# Mutating a nanobody against a Phormidesmis DUF2442 protein

The target was a DUF2442 domain-containing protein from Phormidesmis, and the binder was a nanobody.

Target sequence: MLATKPITTLIESVSYEAKGRCFEISLDNGSKLLVPVDLLVMELWEDGQLKAVPRPTDAQLSTVQVWSGGRSIDIDCIKQNFGLEQLLRAVAS

Starting nanobody: QVQLQESGGGLVQAGGSLRLSCAVSGITVSDNNMYWYRQAPGKQRELVAIIRPRGSTEYADSAKGRFTISRDNTKNTVYLQMDNLKPEDTAVYYCNAKWFLDDYWGQGTQVTVSS

Predicted complex (target, then binder):
Amino acid sequence: MLATKPITTLIESVSYEAKGRCFEISLDNGSKLLVPVDLLVMELWEDGQLKAVPRPTDAQLSTVQVWSGGRSIDIDCIKQNFGLEQLLRAVAS
Amino acid sequence: QVQLQESGGGLVQAGGSLRLSCAVSGITVSDNNMYWYRQAPGKQRELVAIIRPRGSTEYADSAKGRFTISRDNTKNTVYLQMDNLKPEDTAVYYCNAKWFLDDYWGQGTQVTVSS
């Protein structure tokens, strides 16, 4: 099937697993997604330019929360947000 | 797949206003950081404004107080309202989304501000 459907699955929960440096994401359809942090592009605006986030600590990454009613995850202290579509594509590559 | 299409550029006199639009498909604008950049001839591309999923916005110093980034989630569209335009605002304006290892860019829309 070439036609895409809207994503109707939502993120039920997210946690940071420090040992593997990845996010564990549980979806409301019963599936789990493991997303290595290194597959995610993280940037902040500093000095008039986007720069890579300084290597996020385990403590910072552990603050990850479900956002937008389950459509994304958010790490507010480093101003990063990743939609479920981004997360799925990251692990499928 | 992911597509961004800018519109709303044109020729305007100094002091005037324009509203740029960026129609987006393939990603949801309210779940991602969305960006406006601009590039004048012979200059480096510069970041103008950001809107984050939580709704916070940031602006380049040259845009603060004159430009407003916003979005309409039902239309999956990002906007840049540009007021009190100056000749130095003349540039091609690009909508941008960053995803995984790639940046996604529109084709750009030309804004020309005459004195």

Residues are numbered sequentially along each chain, not by an antibody scheme. All structures and changes in binding were computed from modelled interfaces rather than measured.

The site on the target combined strand residues, including Trp45, Leu50, Trp67, Arg71, Asp74, Lys79 and Asn81, with loop residues such as Ser68 and Asp76 and helical residues such as Leu39, Gln86, Arg89 and Ala90. The nanobody's CDR1 met Ser68 and Arg71, its CDR2 and framework covered much of the strand surface, and its CDR3 reached the helices. Each variant was compared with the reference, the best design up to that point.

## W99H

Under W99H, predicted affinity for the target went down. Trp99, in CDR3, had rested against the target's Gln86 and Arg89, whereas the histidine variant could not be placed with confidence. The smaller, more polar ring may have offered too little nonpolar surface to the stems of those side chains.

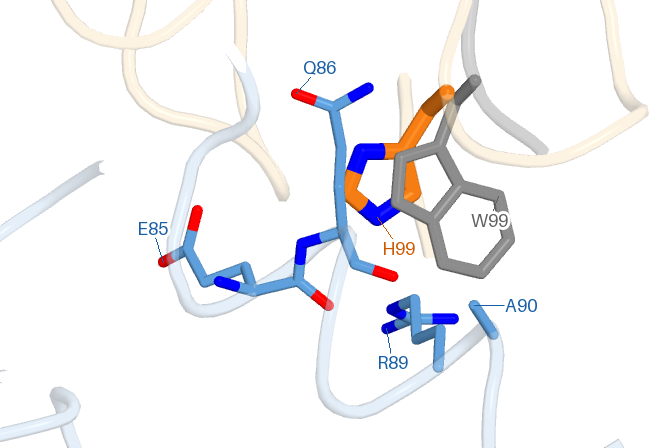
W99H laid onto the earlier design's pose near the target's Gln86 and Arg89, with the old side chain gray, the new one orange and target residues blue. These views use one predicted model apiece and draw its polar contacts as dashes; a bond that most other predictions lack is treated as absent in the text.

## R54M

The R54M mutant looked like a step backward in predicted binding. Arg54, in CDR2, had lain against the target's Trp67 and formed salt bridges with Asp74 and Asp76. The variant had no reliable pose, but methionine is long and uncharged, so the lost charge was a likely cause.

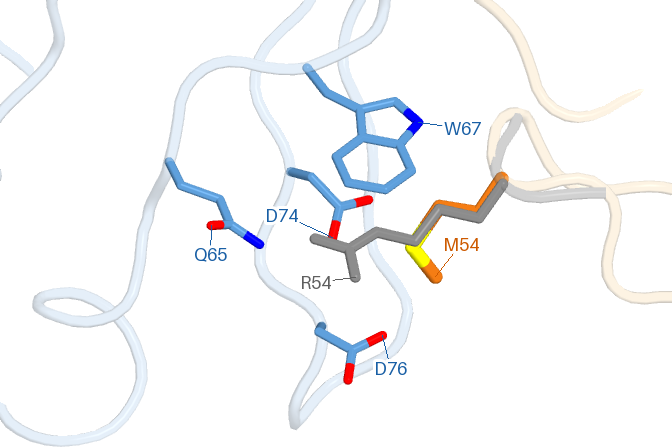
R54M beside the target's Trp67, Asp74 and Asp76.

## E58Q

E58Q appeared detrimental to modelled binding. Glu58, in CDR2, had touched the target's Trp45, and the variant's position was uncertain. Glutamine keeps nearly the same shape, which suggested a role for the negative charge, although no salt bridge was seen to explain it.

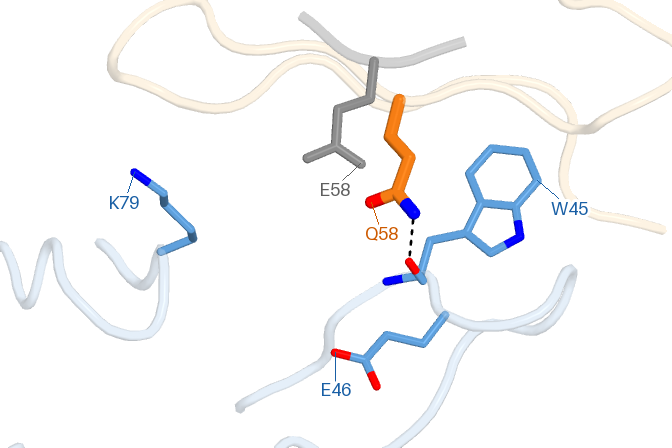
E58Q with the target's Trp45, Glu46 and Lys79.

## R54I

With R54I in place, the binder was predicted to underperform the reference. No dependable pose emerged. Like methionine, isoleucine cannot pair with the target's Asp74 and Asp76, supporting the inference that this acidic patch called for a positive charge.

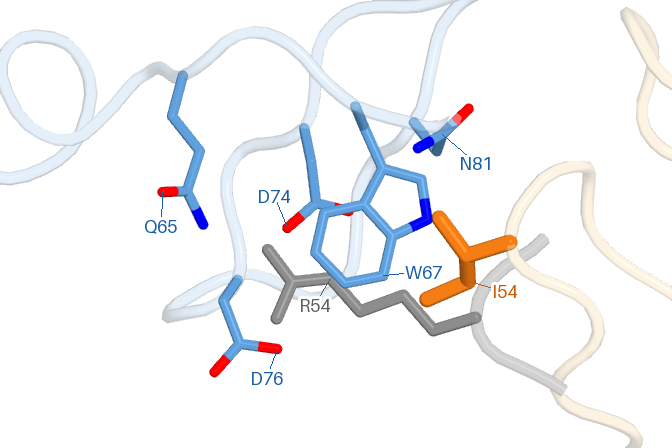
R54I near the target's Trp67, Asp74 and Asp76.

## F100Y

F100Y likely made the nanobody a tighter binder than the reference, according to the model. Phe100, in CDR3, had contacted the target's Leu39, Ala90 and Ser93, while Tyr100 settled against Arg89 and Ala90. Elsewhere, the binder's Asp31 lost contact with the target's Ser72.

Tyrosine keeps the aromatic ring and adds a hydroxyl, which may suit a surface of mixed polarity, though no hydrogen bond from it was seen in this variant. F100Y was carried forward as the new reference.

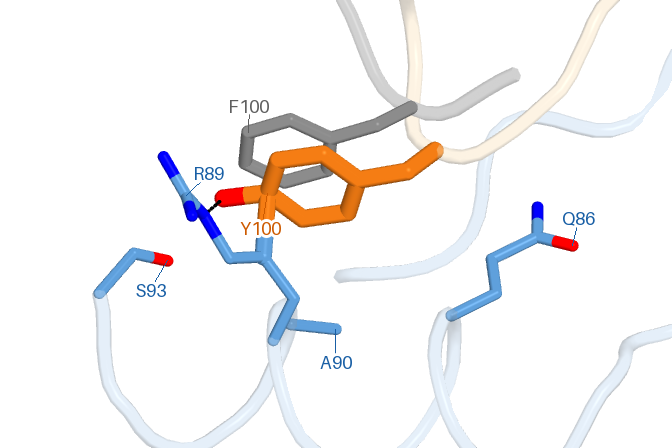
F100Y by the target's Arg89, Ala90 and Ser93, with the old binder laid onto the new pose.

## T28F

Carrying T28F, the binder was expected to be about as strong as the reference. Thr28, in CDR1, had made no consistent contact, and Phe28 reached the target's Arg71. Aromatic rings can interact favorably with arginine, but this added contact brought no clear gain, and threonine was kept.

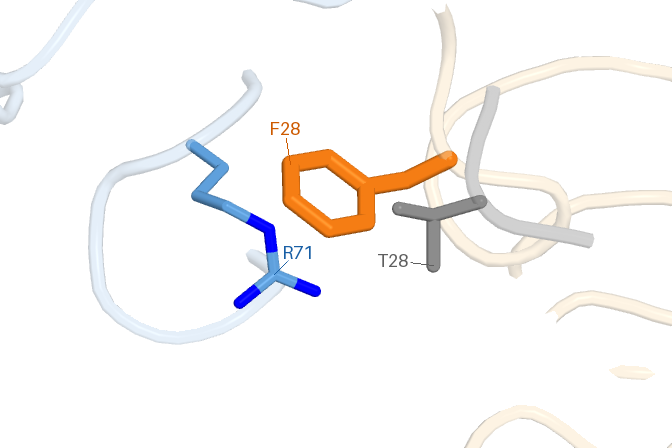
T28F next to the target's Arg71.

## D31H

Under D31H, computed affinity fell sharply. In the reference, Asp31 of CDR1 formed a hydrogen bond with the target's Ser68, and in the starting design it had also paired with Arg71. The variant could not be positioned reliably. A bulkier side chain without a negative charge probably suited this polar, basic spot poorly.

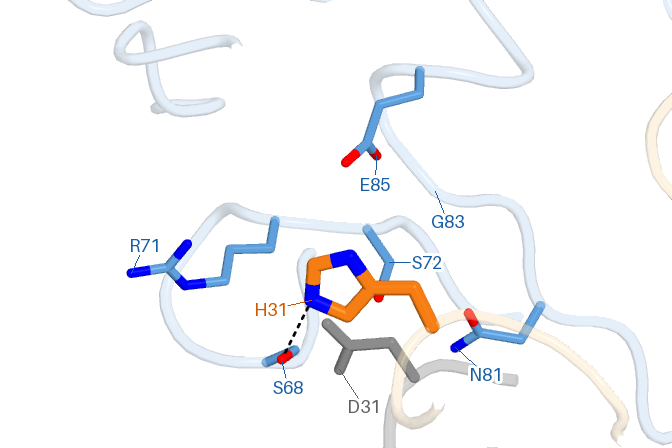
D31H among the target's Ser68, Arg71 and Ser72.

## R52F

In the model, the R52F mutant looked like a setback. Arg52, in CDR2, had run alongside the target's Lys79, and the variant's pose was unresolved. A contact between like charges did not explain the preference for arginine, though a rigid ring may have fitted less easily than a flexible chain.

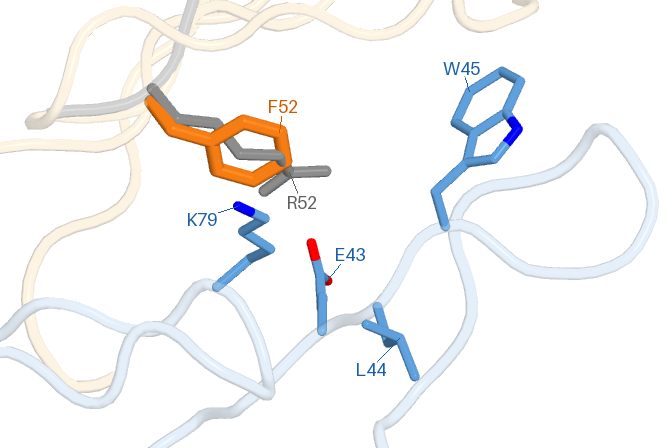
R52F near the target's Glu43, Trp45 and Lys79.

## D31E

D31E appeared inconsequential for predicted binding. The longer Glu31 gave up the hydrogen bond to the target's Ser68, instead lying against Arg71 and forming a salt bridge with it. One polar interaction seemed to compensate for the other, suggesting that either acid could serve. Aspartate stayed in the reference.

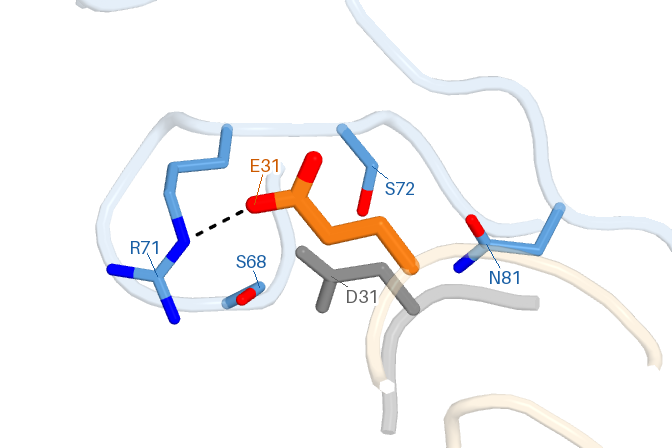
D31E with the target's Ser68 and Arg71.

## D31W

With D31W in place, the binder was predicted to fall far short of the reference. No trustworthy pose replaced the one in which Asp31 bonded to the target's Ser68. Tryptophan, like histidine, substitutes a ring for a carboxylate, so lost charge, added bulk or both could have been responsible.

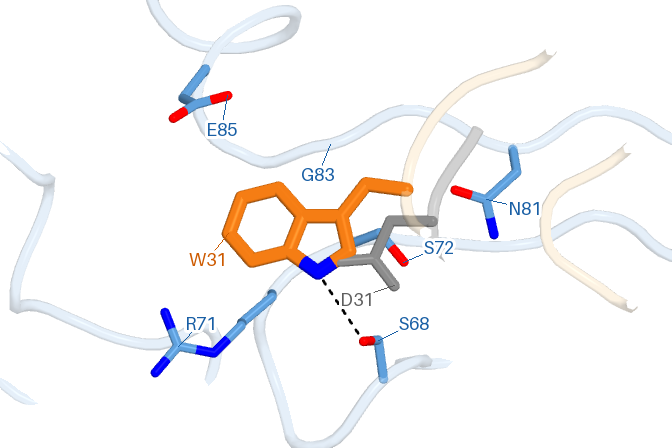
D31W amid the target's Ser68, Arg71 and Asn81.

## L101F

L101F likely made the nanobody a looser binder, by the model's estimate. Leu101, in CDR3, had only grazed the target's Val41, and the variant had no well-defined placement. So slight a contact did not explain the loss, although the larger ring may have disturbed the loop.

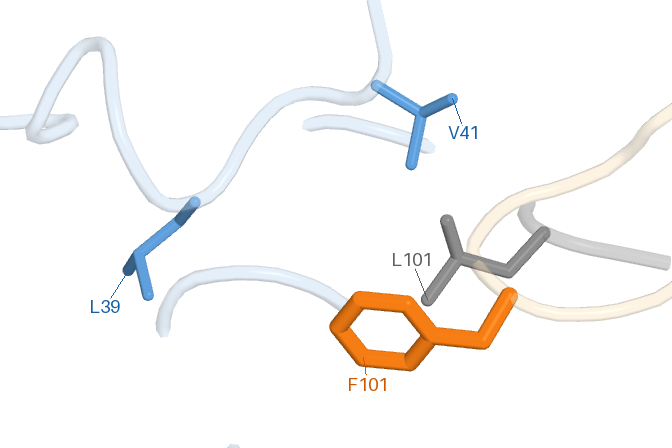
L101F near the target's Leu39 and Val41.

## Y100L

Carrying Y100L, the binder was expected to be weaker than the reference. Tyr100 had lain against the target's Arg89 and Ala90, while the leucine variant could not be docked convincingly. Leucine is hydrophobic but has neither a flat ring nor a hydroxyl, so hydrophobicity alone seemed insufficient here.

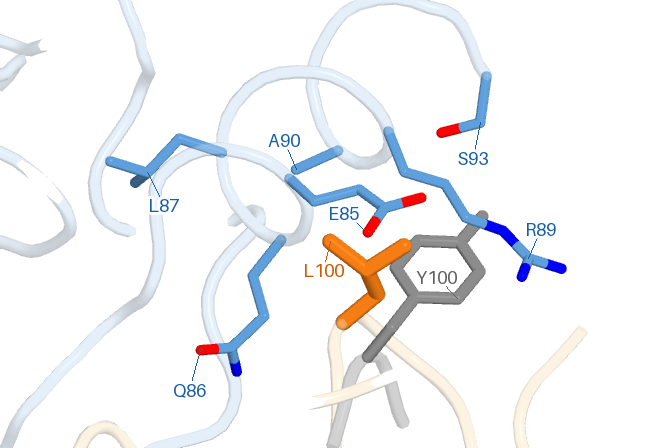
Y100L beside the target's Arg89, Ala90 and Ser93.

## E58F

Under E58F, predicted affinity dropped steeply. A ring in place of the binder's Glu58 could in principle stack with the target's Trp45, but no credible pose was found. The loss exceeded that with glutamine, suggesting a penalty for shape or bulk on top of the missing charge.

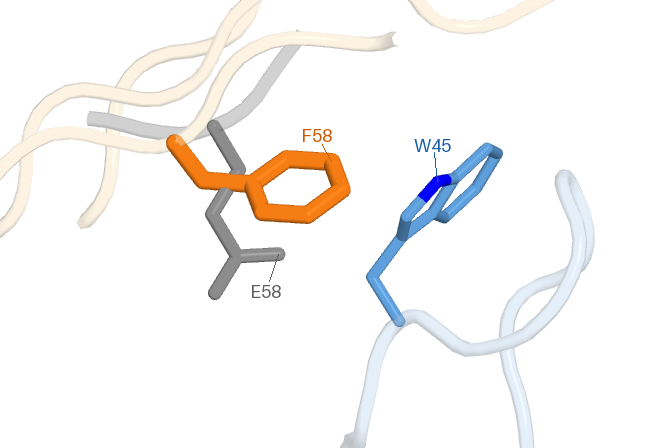
E58F next to the target's Trp45.

## Y100G

The Y100G mutant looked like a step down in computed binding. Glycine removed the side chain that had covered the target's Arg89 and Ala90, and the pose became uncertain. It may also have loosened CDR3, but together with the leucine result, the loss pointed to a need for the ring.

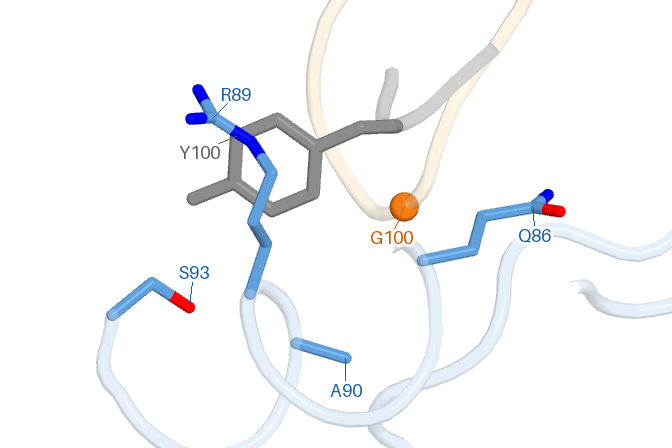
Y100G opposite the target's Arg89, Ala90 and Ser93.

## E58H

E58H appeared severely detrimental to modelled binding. The variant gave no firm pose to compare with the contact between Glu58 and the target's Trp45. Since polar histidine and nonpolar phenylalanine both fared far worse than the reference, this position probably tolerated rings poorly regardless of polarity.

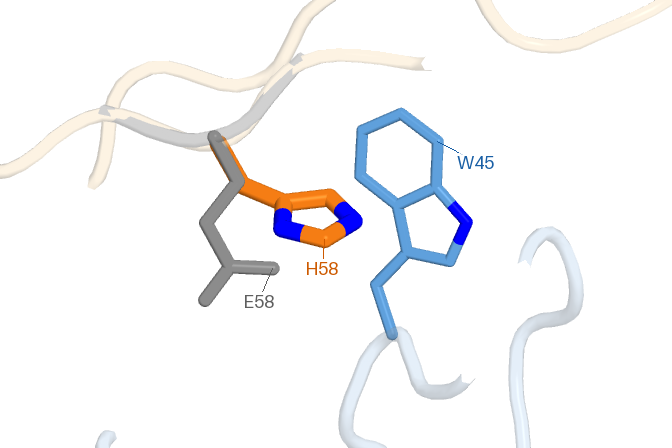
E58H laid onto the earlier design's pose beside the target's Trp45.

## W99I

With W99I in place, the binder was predicted to outbind the reference by a wide margin. In the reference, Trp99 had leaned on the target's Glu85 and Gln86, whereas Ile99 sat against Gln86 and Arg89. The binder's neighboring Tyr100 gained a hydrogen bond to the backbone of the target's Leu39 and a contact with Val41.

A compact hydrophobic side chain may have let CDR3 seat more closely. Smaller size alone was unlikely to be the reason, because histidine had lowered predicted binding, albeit before Tyr100 was present. W99I was carried forward.

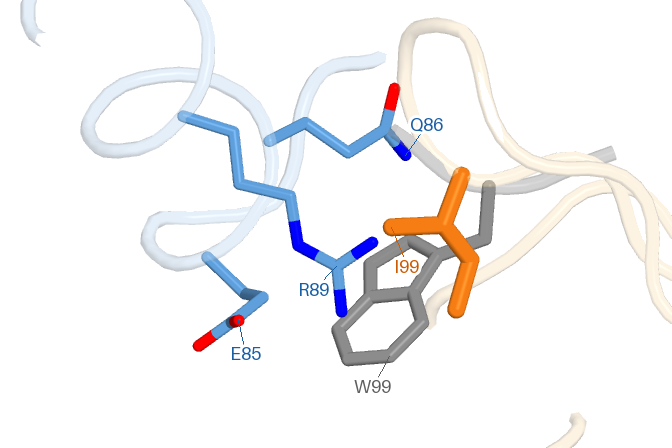
W99I with the target's Glu85, Gln86 and Arg89.

## The resulting design

The best design combined F100Y and W99I. It was predicted to bind far better than the starting nanobody, with moderate confidence in the modelled interface.

Final nanobody: QVQLQESGGGLVQAGGSLRLSCAVSGITVSDNNMYWYRQAPGKQRELVAIIRPRGSTEYADSAKGRFTISRDNTKNTVYLQMDNLKPEDTAVYYCNAKIYLDDYWGQGTQVTVSS

In this complex, the binder's Tyr100 formed hydrogen bonds to the target's Ser93 and Leu39 backbone. The target's Arg89 made a salt bridge with the binder's Asp102 and a hydrogen bond with Tyr104, while the target's Gln86 bonded to the binder's Asn32.

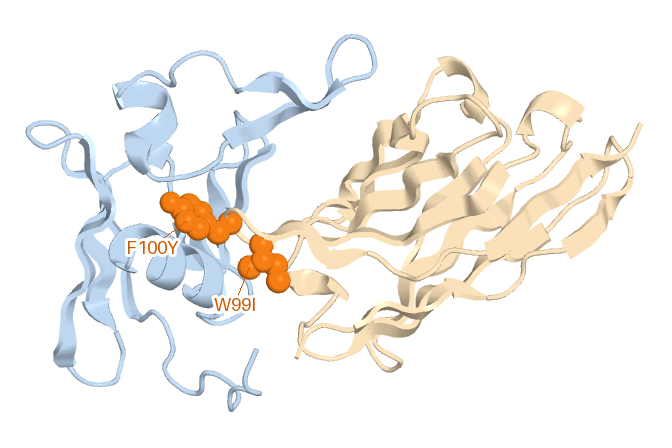
The whole final complex, with the target pale blue, the binder pale orange and side chains that differ from the start as orange spheres.

## What the target favored

Against the target's helices, the predictions favored a compact hydrophobic side chain at binder position 99, next to a tyrosine at 100 offering both a ring and a hydroxyl. They also favored complementary charges: arginine at binder position 54 for the target's Asp74 and Asp76, and either acid at 31 near the target's Ser68 and Arg71. The binder's Arg52, Glu58 and Leu101 were best retained. Its Tyr35, Leu47, Ile50, Ala60 and Lys98 covered the target's Trp45 and Leu50, but were never varied.

The predictions disfavored rings most strongly at binder positions 31 and 58, and also went against phenylalanine at 52 or 101, histidine at 99, neutral replacements at 54 or 58, and loss of the ring at 100. An extra contact, as at position 28, did not by itself improve predicted binding.